# Editing a nanobody against a hemerythrin-like protein

The binder covered a largely helical surface, with an adjoining loop, on a hemerythrin-like domain-containing protein from Oceanospirillales. Every structure here was computed, and every reported effect came from a prediction of the interface, not a measurement.

Target sequence: MANQLNPSVIPQVALDFMNEDHGEAVELVNQLLIAIESDSSTKVSELLKAFFEHNQEHFAREEEQMIRVNFPPYSCHKGEHERVLEEMKTVISEWEASEDRSALQSYLTDTVANWLVNHISTMDTVTAMFVRQHS

Starting nanobody: QVKLQESGGGLVQPGESLTLSCAVSVRIEDFGLVGWYRQAPGKQREMVASIIEGDYTVYLDSVKGRFTVSRDNTKNTVKLQMNSLKPEDTAIYYCNAGESFSSGAEHYWGQGTQVTVSS

The two are predicted to dock like this:
């Protein structure tokens, strides 16, 4: 069986737009995992760019809500978003230089998958509830 | 290595109280988020109560007014006082700490403690 993310392990949070964005992120990860097996390096590069841009836009939407309600751990939450985007830029650069499918697969199945579940279950869950309760 | 250890769970009658405690093996101030989640059979894990930066607290609507989360930075513990317990509060309760201010976003969970409120 392919190492696909199961969407049902991704917790739902109190804000609909975050749940939609999280679902789209999981879908892009799963498309990437299929593309890595499909032999199309062009498709993998296109999906990686789409995945990066999606997360960048998603993080910006979350950060806007955190600013609006004066969310106390905004700096910590934003800092984690920045770390993840920089890590992803590095992985994309390495992919473009080497097309190392095994390294990319490990990044997606280990690093990204674990980060998504943990980040959504903890920081995003609390952020969404705080924003809803202070809107 | 960060370790979280829950204690205080048990079997109680409706209307009774329990206090859960979570011992944290490192400085609890290093986390921007500490708190309690629960998972009932067949349901997703849900946030119950959290303490966030600046000592703000956030509660699940169904427990607000009945549960109180607190922390003791000198003892590195997080507590959940659960009053007026109801059968729907039956779940495994997990301690959580995450989003460190120092470096790396690490999320840590305890192994859980069972709370059962008889129906």

Numbering ran sequentially along each chain, not by an antibody scheme. Initially, the binder's CDR2 loop lay against target Phe71, Pro72, Pro73, Val126, Met129 and Phe130. CDR3 reached target Glu80, Asn118, Thr122 and Met123, and the framework added hydrogen bonds and a salt bridge. All edits were to the binder, each made on the current lead, beginning with this design.

## p.Ile52Lys/p.Tyr56Arg/p.Tyr59Arg

With these edits, predicted binding weakened sharply. In CDR2, Ile52 had rested among target Phe71, Pro72, Pro73, Val126 and Phe130, Tyr56 had touched Pro72, and the Tyr59 backbone had bonded to Gln133. No reliable pose remained, perhaps because positive charges suited this nonpolar patch poorly.

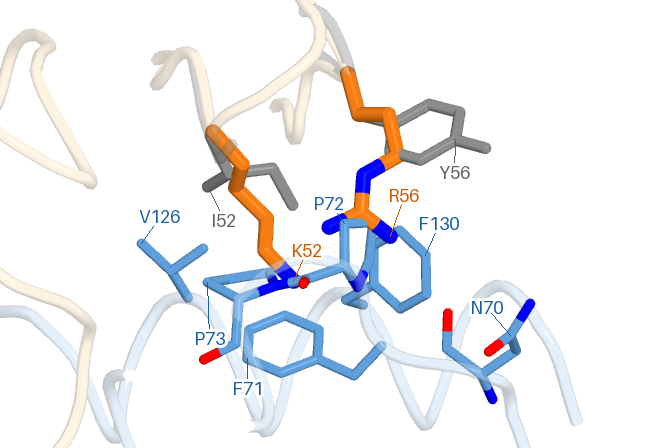
Edits p.Ile52Lys/p.Tyr56Arg laid onto the earlier pose near target Phe71, Pro72 and Phe130, with old side chains gray, new ones orange and target residues blue. Only one of the repeated predictions is pictured each time, with dashes for its possible hydrogen bonds; some don't hold up in repeat predictions, and the text doesn't count them.

## p.Leu33Trp/p.Glu53Val/p.Glu99Phe

This variant came out far behind the current lead in the prediction. Leu33 in CDR1 had touched target Met123 and Val126, Glu53 in CDR2 the target's proline pair, and Glu99 in CDR3 target Met123. Tryptophan may have crowded the interface, but without a credible pose no single edit could be blamed.

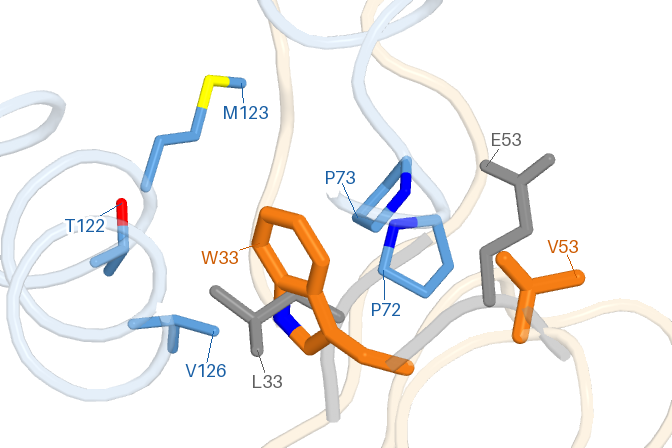
Edits p.Leu33Trp/p.Glu53Val with target Pro72, Pro73, Met123 and Val126.

## p.Tyr56Val/p.His107Lys

The binder's modelled hold on the target loosened. Val56 kept target Pro72 and added Phe130, but in CDR3, Lys107 lost histidine's contact with target Asn118 and its hydrogen bond to Thr122. The pose shifted, bringing binder Phe101 onto the target while Ile52 left target Pro72 and Phe130.

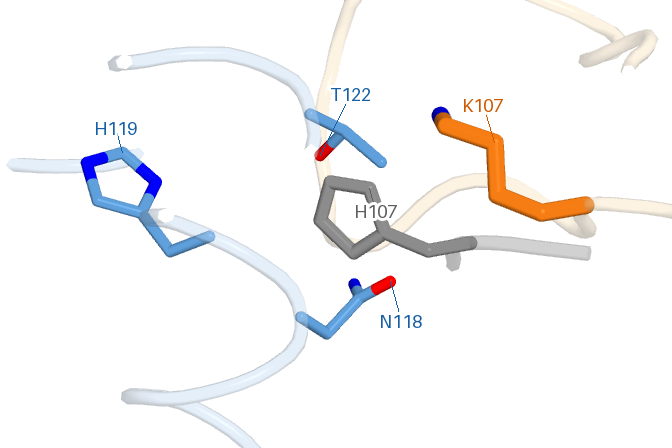
Edit p.His107Lys with target Asn118, His119 and Thr122.

## p.Ile52Arg/p.Glu53Val/p.His107Leu

This variant greatly underperformed the current lead in predicted binding, and its placement was uncertain. Arginine put a charge where Ile52 had met nonpolar target residues, and leucine could not reproduce the His107 side-chain hydrogen bond to target Thr122. Either might have mattered, as might Val53.

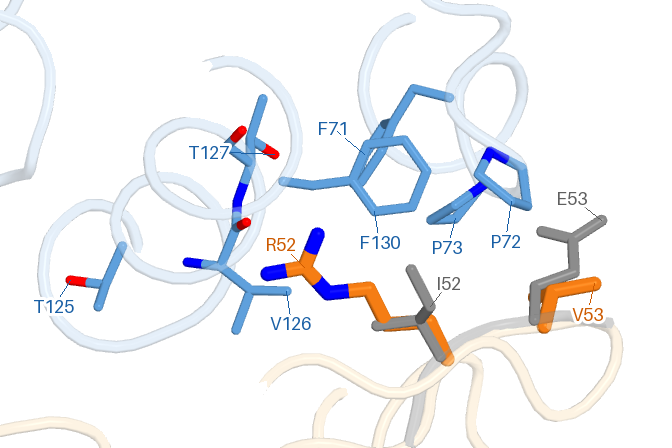
Edits p.Ile52Arg/p.Glu53Val laid onto the earlier pose near target Phe71, Pro72, Pro73 and Phe130.

## p.Ser50Asp/p.Glu99Asp/p.Ser100Arg

When these edits were modelled, the complex was destabilized. Asp50 in CDR2 pressed a charge against target Val126, which serine had only grazed. Asp99 escaped glutamate's unfavorable closeness to target Glu80 but lost Met123. Arg100, like serine before it, merely brushed target Cys76.

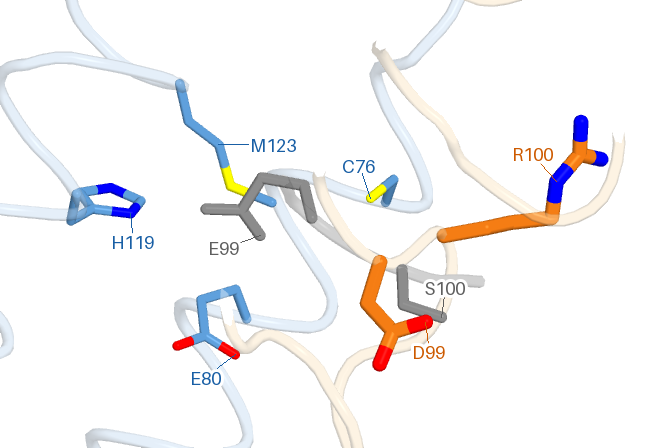
Edits p.Glu99Asp/p.Ser100Arg with target Cys76, Glu80 and Met123.

## p.Ser50Ile

With this edit alone, predicted binding weakened. Isoleucine made fuller contact with target Val126 than serine had, seemingly a good hydrophobic match. The contacts did not explain the loss, though space may have been tight.

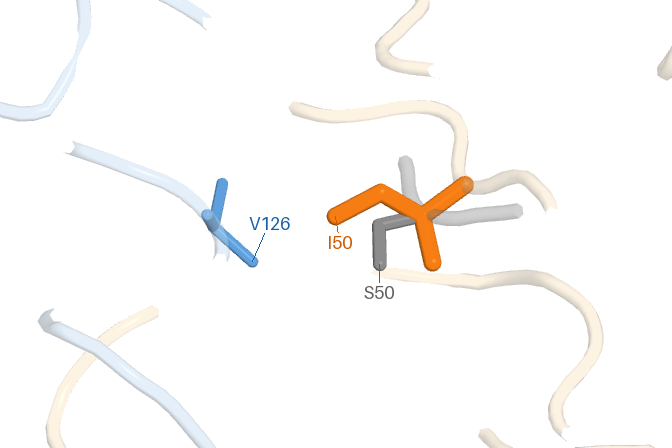
Edit p.Ser50Ile with target Val126.

## p.Ser50Lys

Lysine was computed to fall far behind the current lead, and gave no dependable pose. With the aspartate and isoleucine variants, this suggested that the spot facing target Val126 disfavored anything larger than serine.

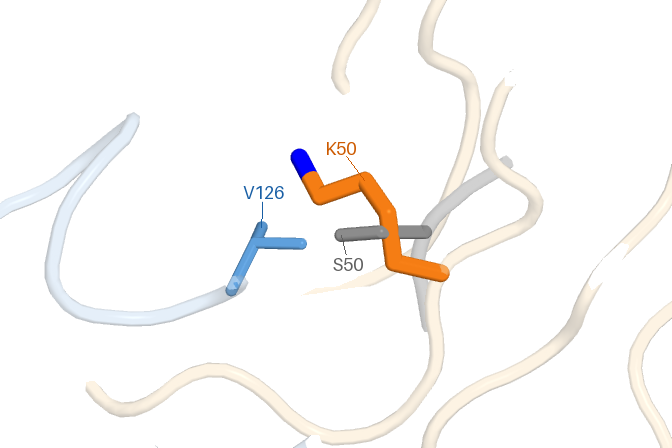
Edit p.Ser50Lys with target Val126.

## p.Leu33Phe/p.Glu53Ile/p.Glu99Arg

The predicted hold loosened. Phe33 kept target Val126 but lost Met123, and Ile53 kept only Pro73 of the proline pair. Arg99 might have paired with target Glu80, yet found no stable partner. The binder shifted, and despite new framework contacts, its Ile52 left target Pro72 and Phe130.

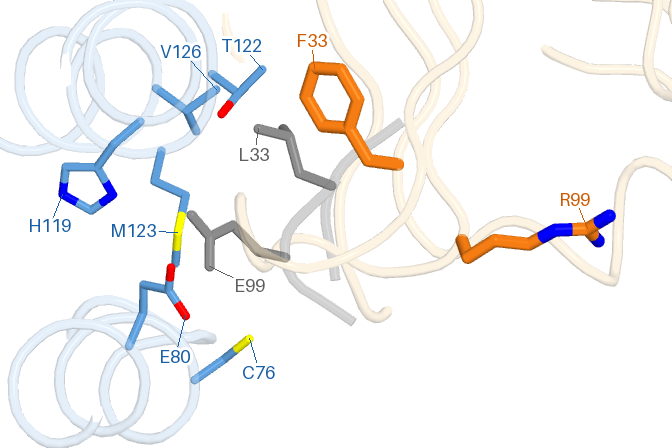
Edits p.Leu33Phe/p.Glu99Arg with target Glu80, Met123 and Val126.

## p.Asn96Leu/p.Ser100Phe/p.His107Thr

This CDR3 variant roughly matched the current lead in predicted binding and was not kept. Leu96, like asparagine, only skimmed target Thr122. Phe100 spread across target Cys76, Thr122 and Met123, while Thr107 hydrogen-bonded to Asn118 instead of Thr122. A shift in pose drew binder Ile52 and Val58 off target Phe130, possibly cancelling the gains.

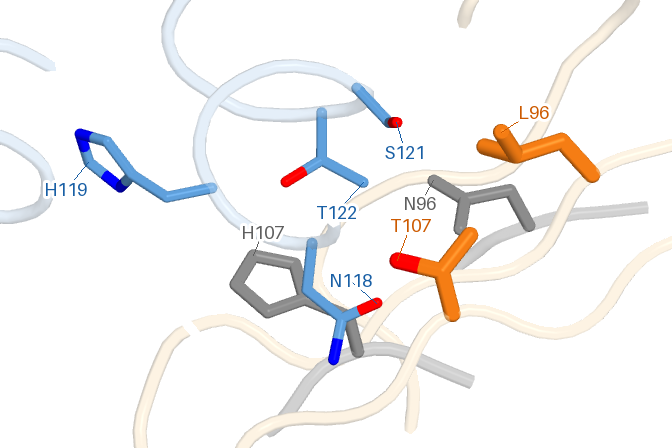
Edits p.Asn96Leu/p.His107Thr with target Asn118 and Thr122.

## p.Leu33Met/p.Ser50Gly/p.Gly104Arg

When these edits were modelled, the complex was stabilized, and the variant became the current lead. Met33 only grazed target Val126 and Gly50 made no lasting contact, but binder Met47 now reached Val126. In CDR3, Arg104 gained contact with target Arg83 despite their like charges. Removing the side chain at position 50 may have allowed closer seating, although no edit was isolated.

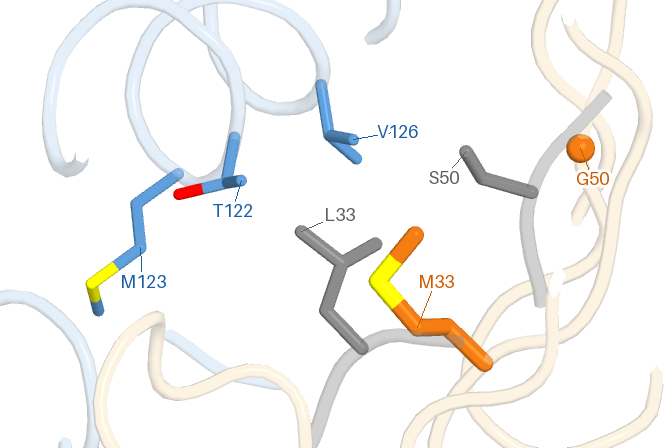
Edits p.Leu33Met/p.Ser50Gly with target Thr122, Met123 and Val126.

## p.Val58Ile

With this CDR2 edit, predicted binding improved, and it was carried forward. Valine had touched target Met129 and Phe130; isoleucine, one carbon larger, also reached Val126 and Gln133. Nearby, binder Tyr56 met target His134 and the Thr57 backbone hydrogen-bonded to it, suggesting that a better fit had settled the neighboring residues.

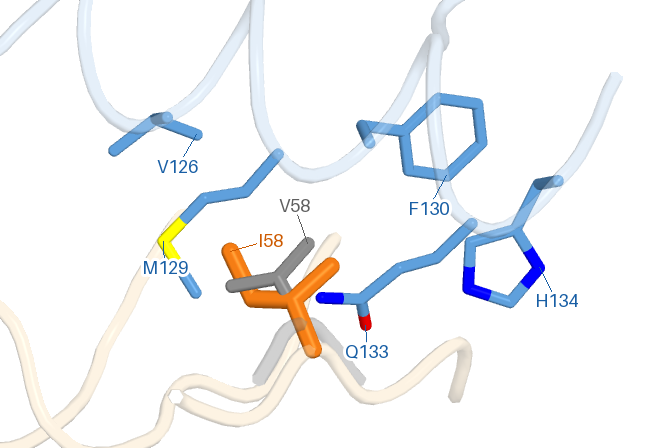
Edit p.Val58Ile with target Val126, Met129, Phe130 and Gln133.

## p.Ile58Met

Methionine came out behind the current lead in the prediction. It retained target Val126, Met129 and Phe130 but not Gln133. The binder's links to target His134 also disappeared, as did its Gln44 bond to the target Val9 backbone. A flexible, unbranched chain apparently fitted less well.

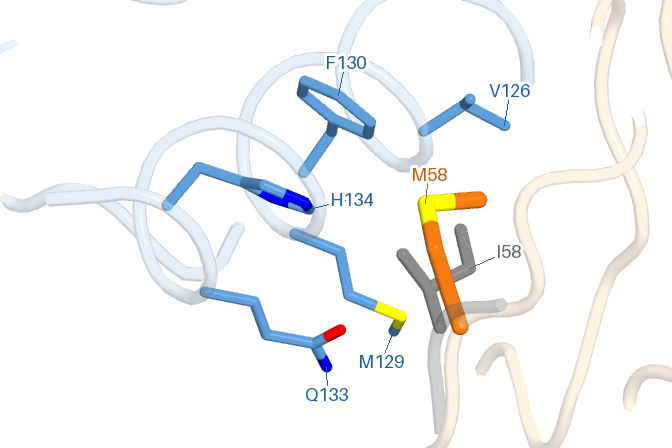
Edit p.Ile58Met with target Val126, Met129, Phe130 and Gln133.

## p.Ile58Thr

The modelled hold loosened greatly. Threonine hydrogen-bonded to target Gln133 and kept Met129, but gave up Val126 and Phe130, and the binder again lost target His134 and Val9. The new bond seemingly could not repay the missing nonpolar contact.

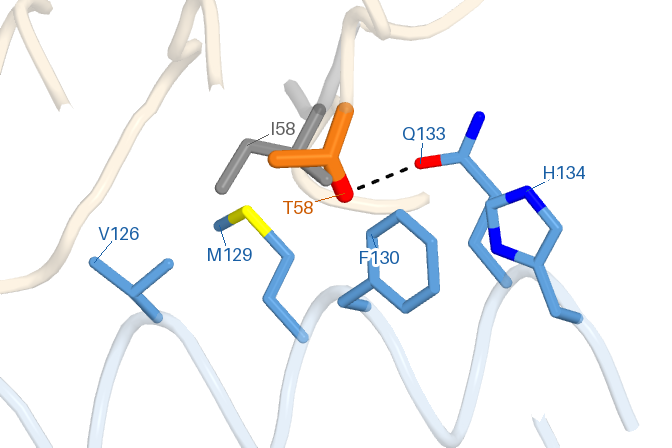
Edit p.Ile58Thr with target Val126, Met129, Phe130 and Gln133.

## p.Ile52Val/p.Glu99Phe

This variant outperformed the current lead in predicted binding and replaced it. Val52 preserved contact with target Pro72, Pro73 and Phe130. Glu99 had touched target Pro73, Cys76 and Met123; the phenylalanine ring added Phe71, His77 and Val126. That made Phe99 the likelier contributor, though it was never tested alone and had fared badly earlier alongside Trp33 and Val53.

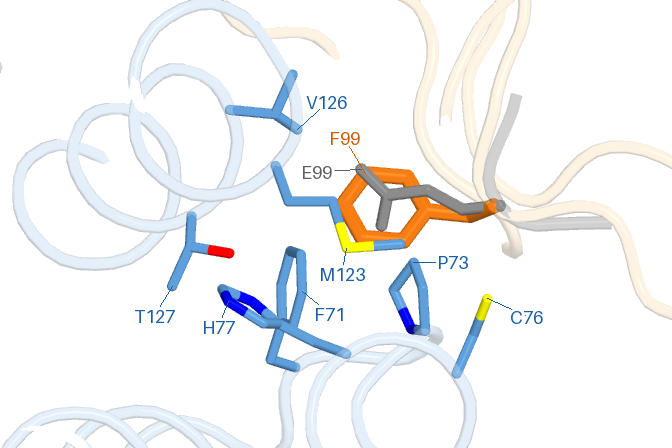
Edit p.Glu99Phe with target Phe71, Pro73, Cys76, His77, Met123 and Val126.

## p.Glu106Pro

When this CDR3 edit was modelled, the complex was strongly destabilized. Although close to the like charge of target Glu80, glutamate had touched Met123 and hydrogen-bonded to Trp115. Proline held no contact, and the pose moved, costing binder Tyr37 its bond to target Ser121 and Val52 its contact with Pro72 and Phe130. Proline's rigid backbone may also have distorted the loop.

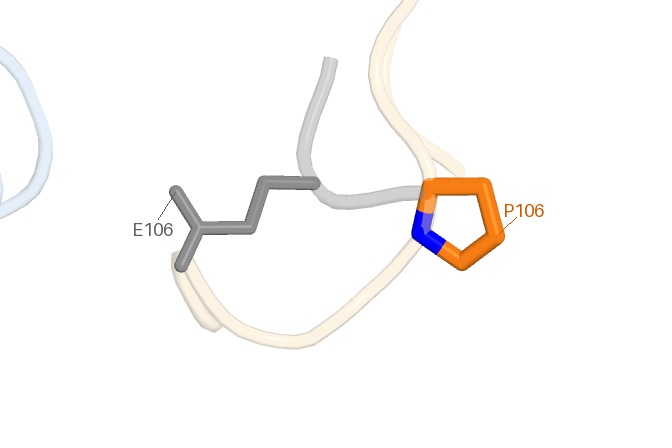
Edit p.Glu106Pro with the old binder laid onto the new pose, where no target residue was close enough to draw.

## p.Thr57Ser/p.Arg104Ile

With these edits, predicted binding held about steady, and neither was kept. Ser57 preserved the bond to target His134, as expected of a backbone interaction. Arg104 no longer had a consistent partner in the current lead; isoleucine reached target Cys76 and Glu80, without evident benefit.

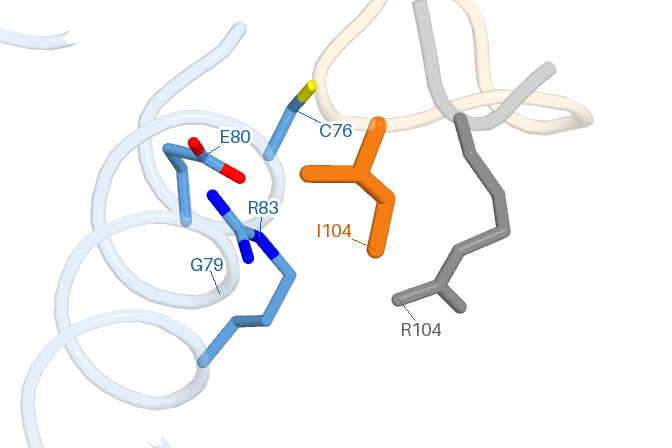
Edit p.Arg104Ile with target Cys76, Glu80 and Arg83.

## p.Val52Leu

Leucine was computed to be about level with the current lead, so valine stayed. It traded target Pro72 for Phe71 while keeping Pro73 and Phe130, suggesting some tolerance for aliphatic shapes here.

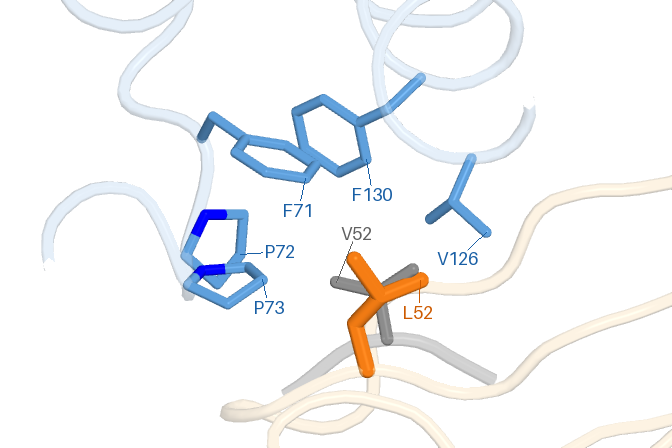
Edit p.Val52Leu with target Phe71, Pro72, Pro73 and Phe130.

## The resulting design

The best design carried p.Leu33Met/p.Ser50Gly/p.Ile52Val/p.Val58Ile/p.Glu99Phe/p.Gly104Arg. It was predicted to bind far better than the start, with a confidently modelled interface.

Final sequence: QVKLQESGGGLVQPGESLTLSCAVSVRIEDFGMVGWYRQAPGKQREMVAGIVEGDYTIYLDSVKGRFTVSRDNTKNTVKLQMNSLKPEDTAIYYCNAGFSFSSRAEHYWGQGTQVTVSS

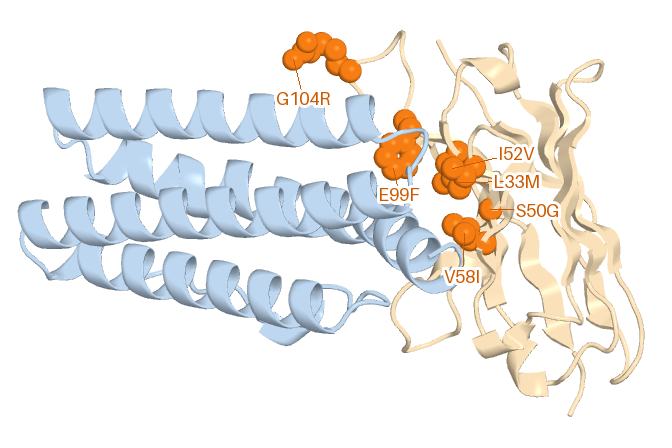
The whole final complex, with the target pale blue, the binder pale orange and side chains differing from the start as orange spheres.

## What this target wanted

The predictions favored well-fitted nonpolar side chains at the core. Isoleucine at binder position 58 suited target Val126, Met129 and Phe130 better than valine, methionine or threonine. Position 52 accepted aliphatic residues against target Pro73 and Phe130. In the best combination, an aromatic ring at 99 lay among target Phe71, Cys76, His77 and Met123, while position 50 stayed minimal.

Around that core, the favored design retained polar links: binder Glu106 to target Trp115, Asp61 to target Arg132, Tyr37 to the target Ser121 backbone, and the CDR2 backbone to target Gln133 and His134.

The predictions argued against enlarging position 50 or placing proline at 106 and, less certainly because those edits came in groups, against positive charge at 52 or aromatic bulk at 33. Added contacts brought no predicted gain when the binder also slid away from target Pro72 and Phe130.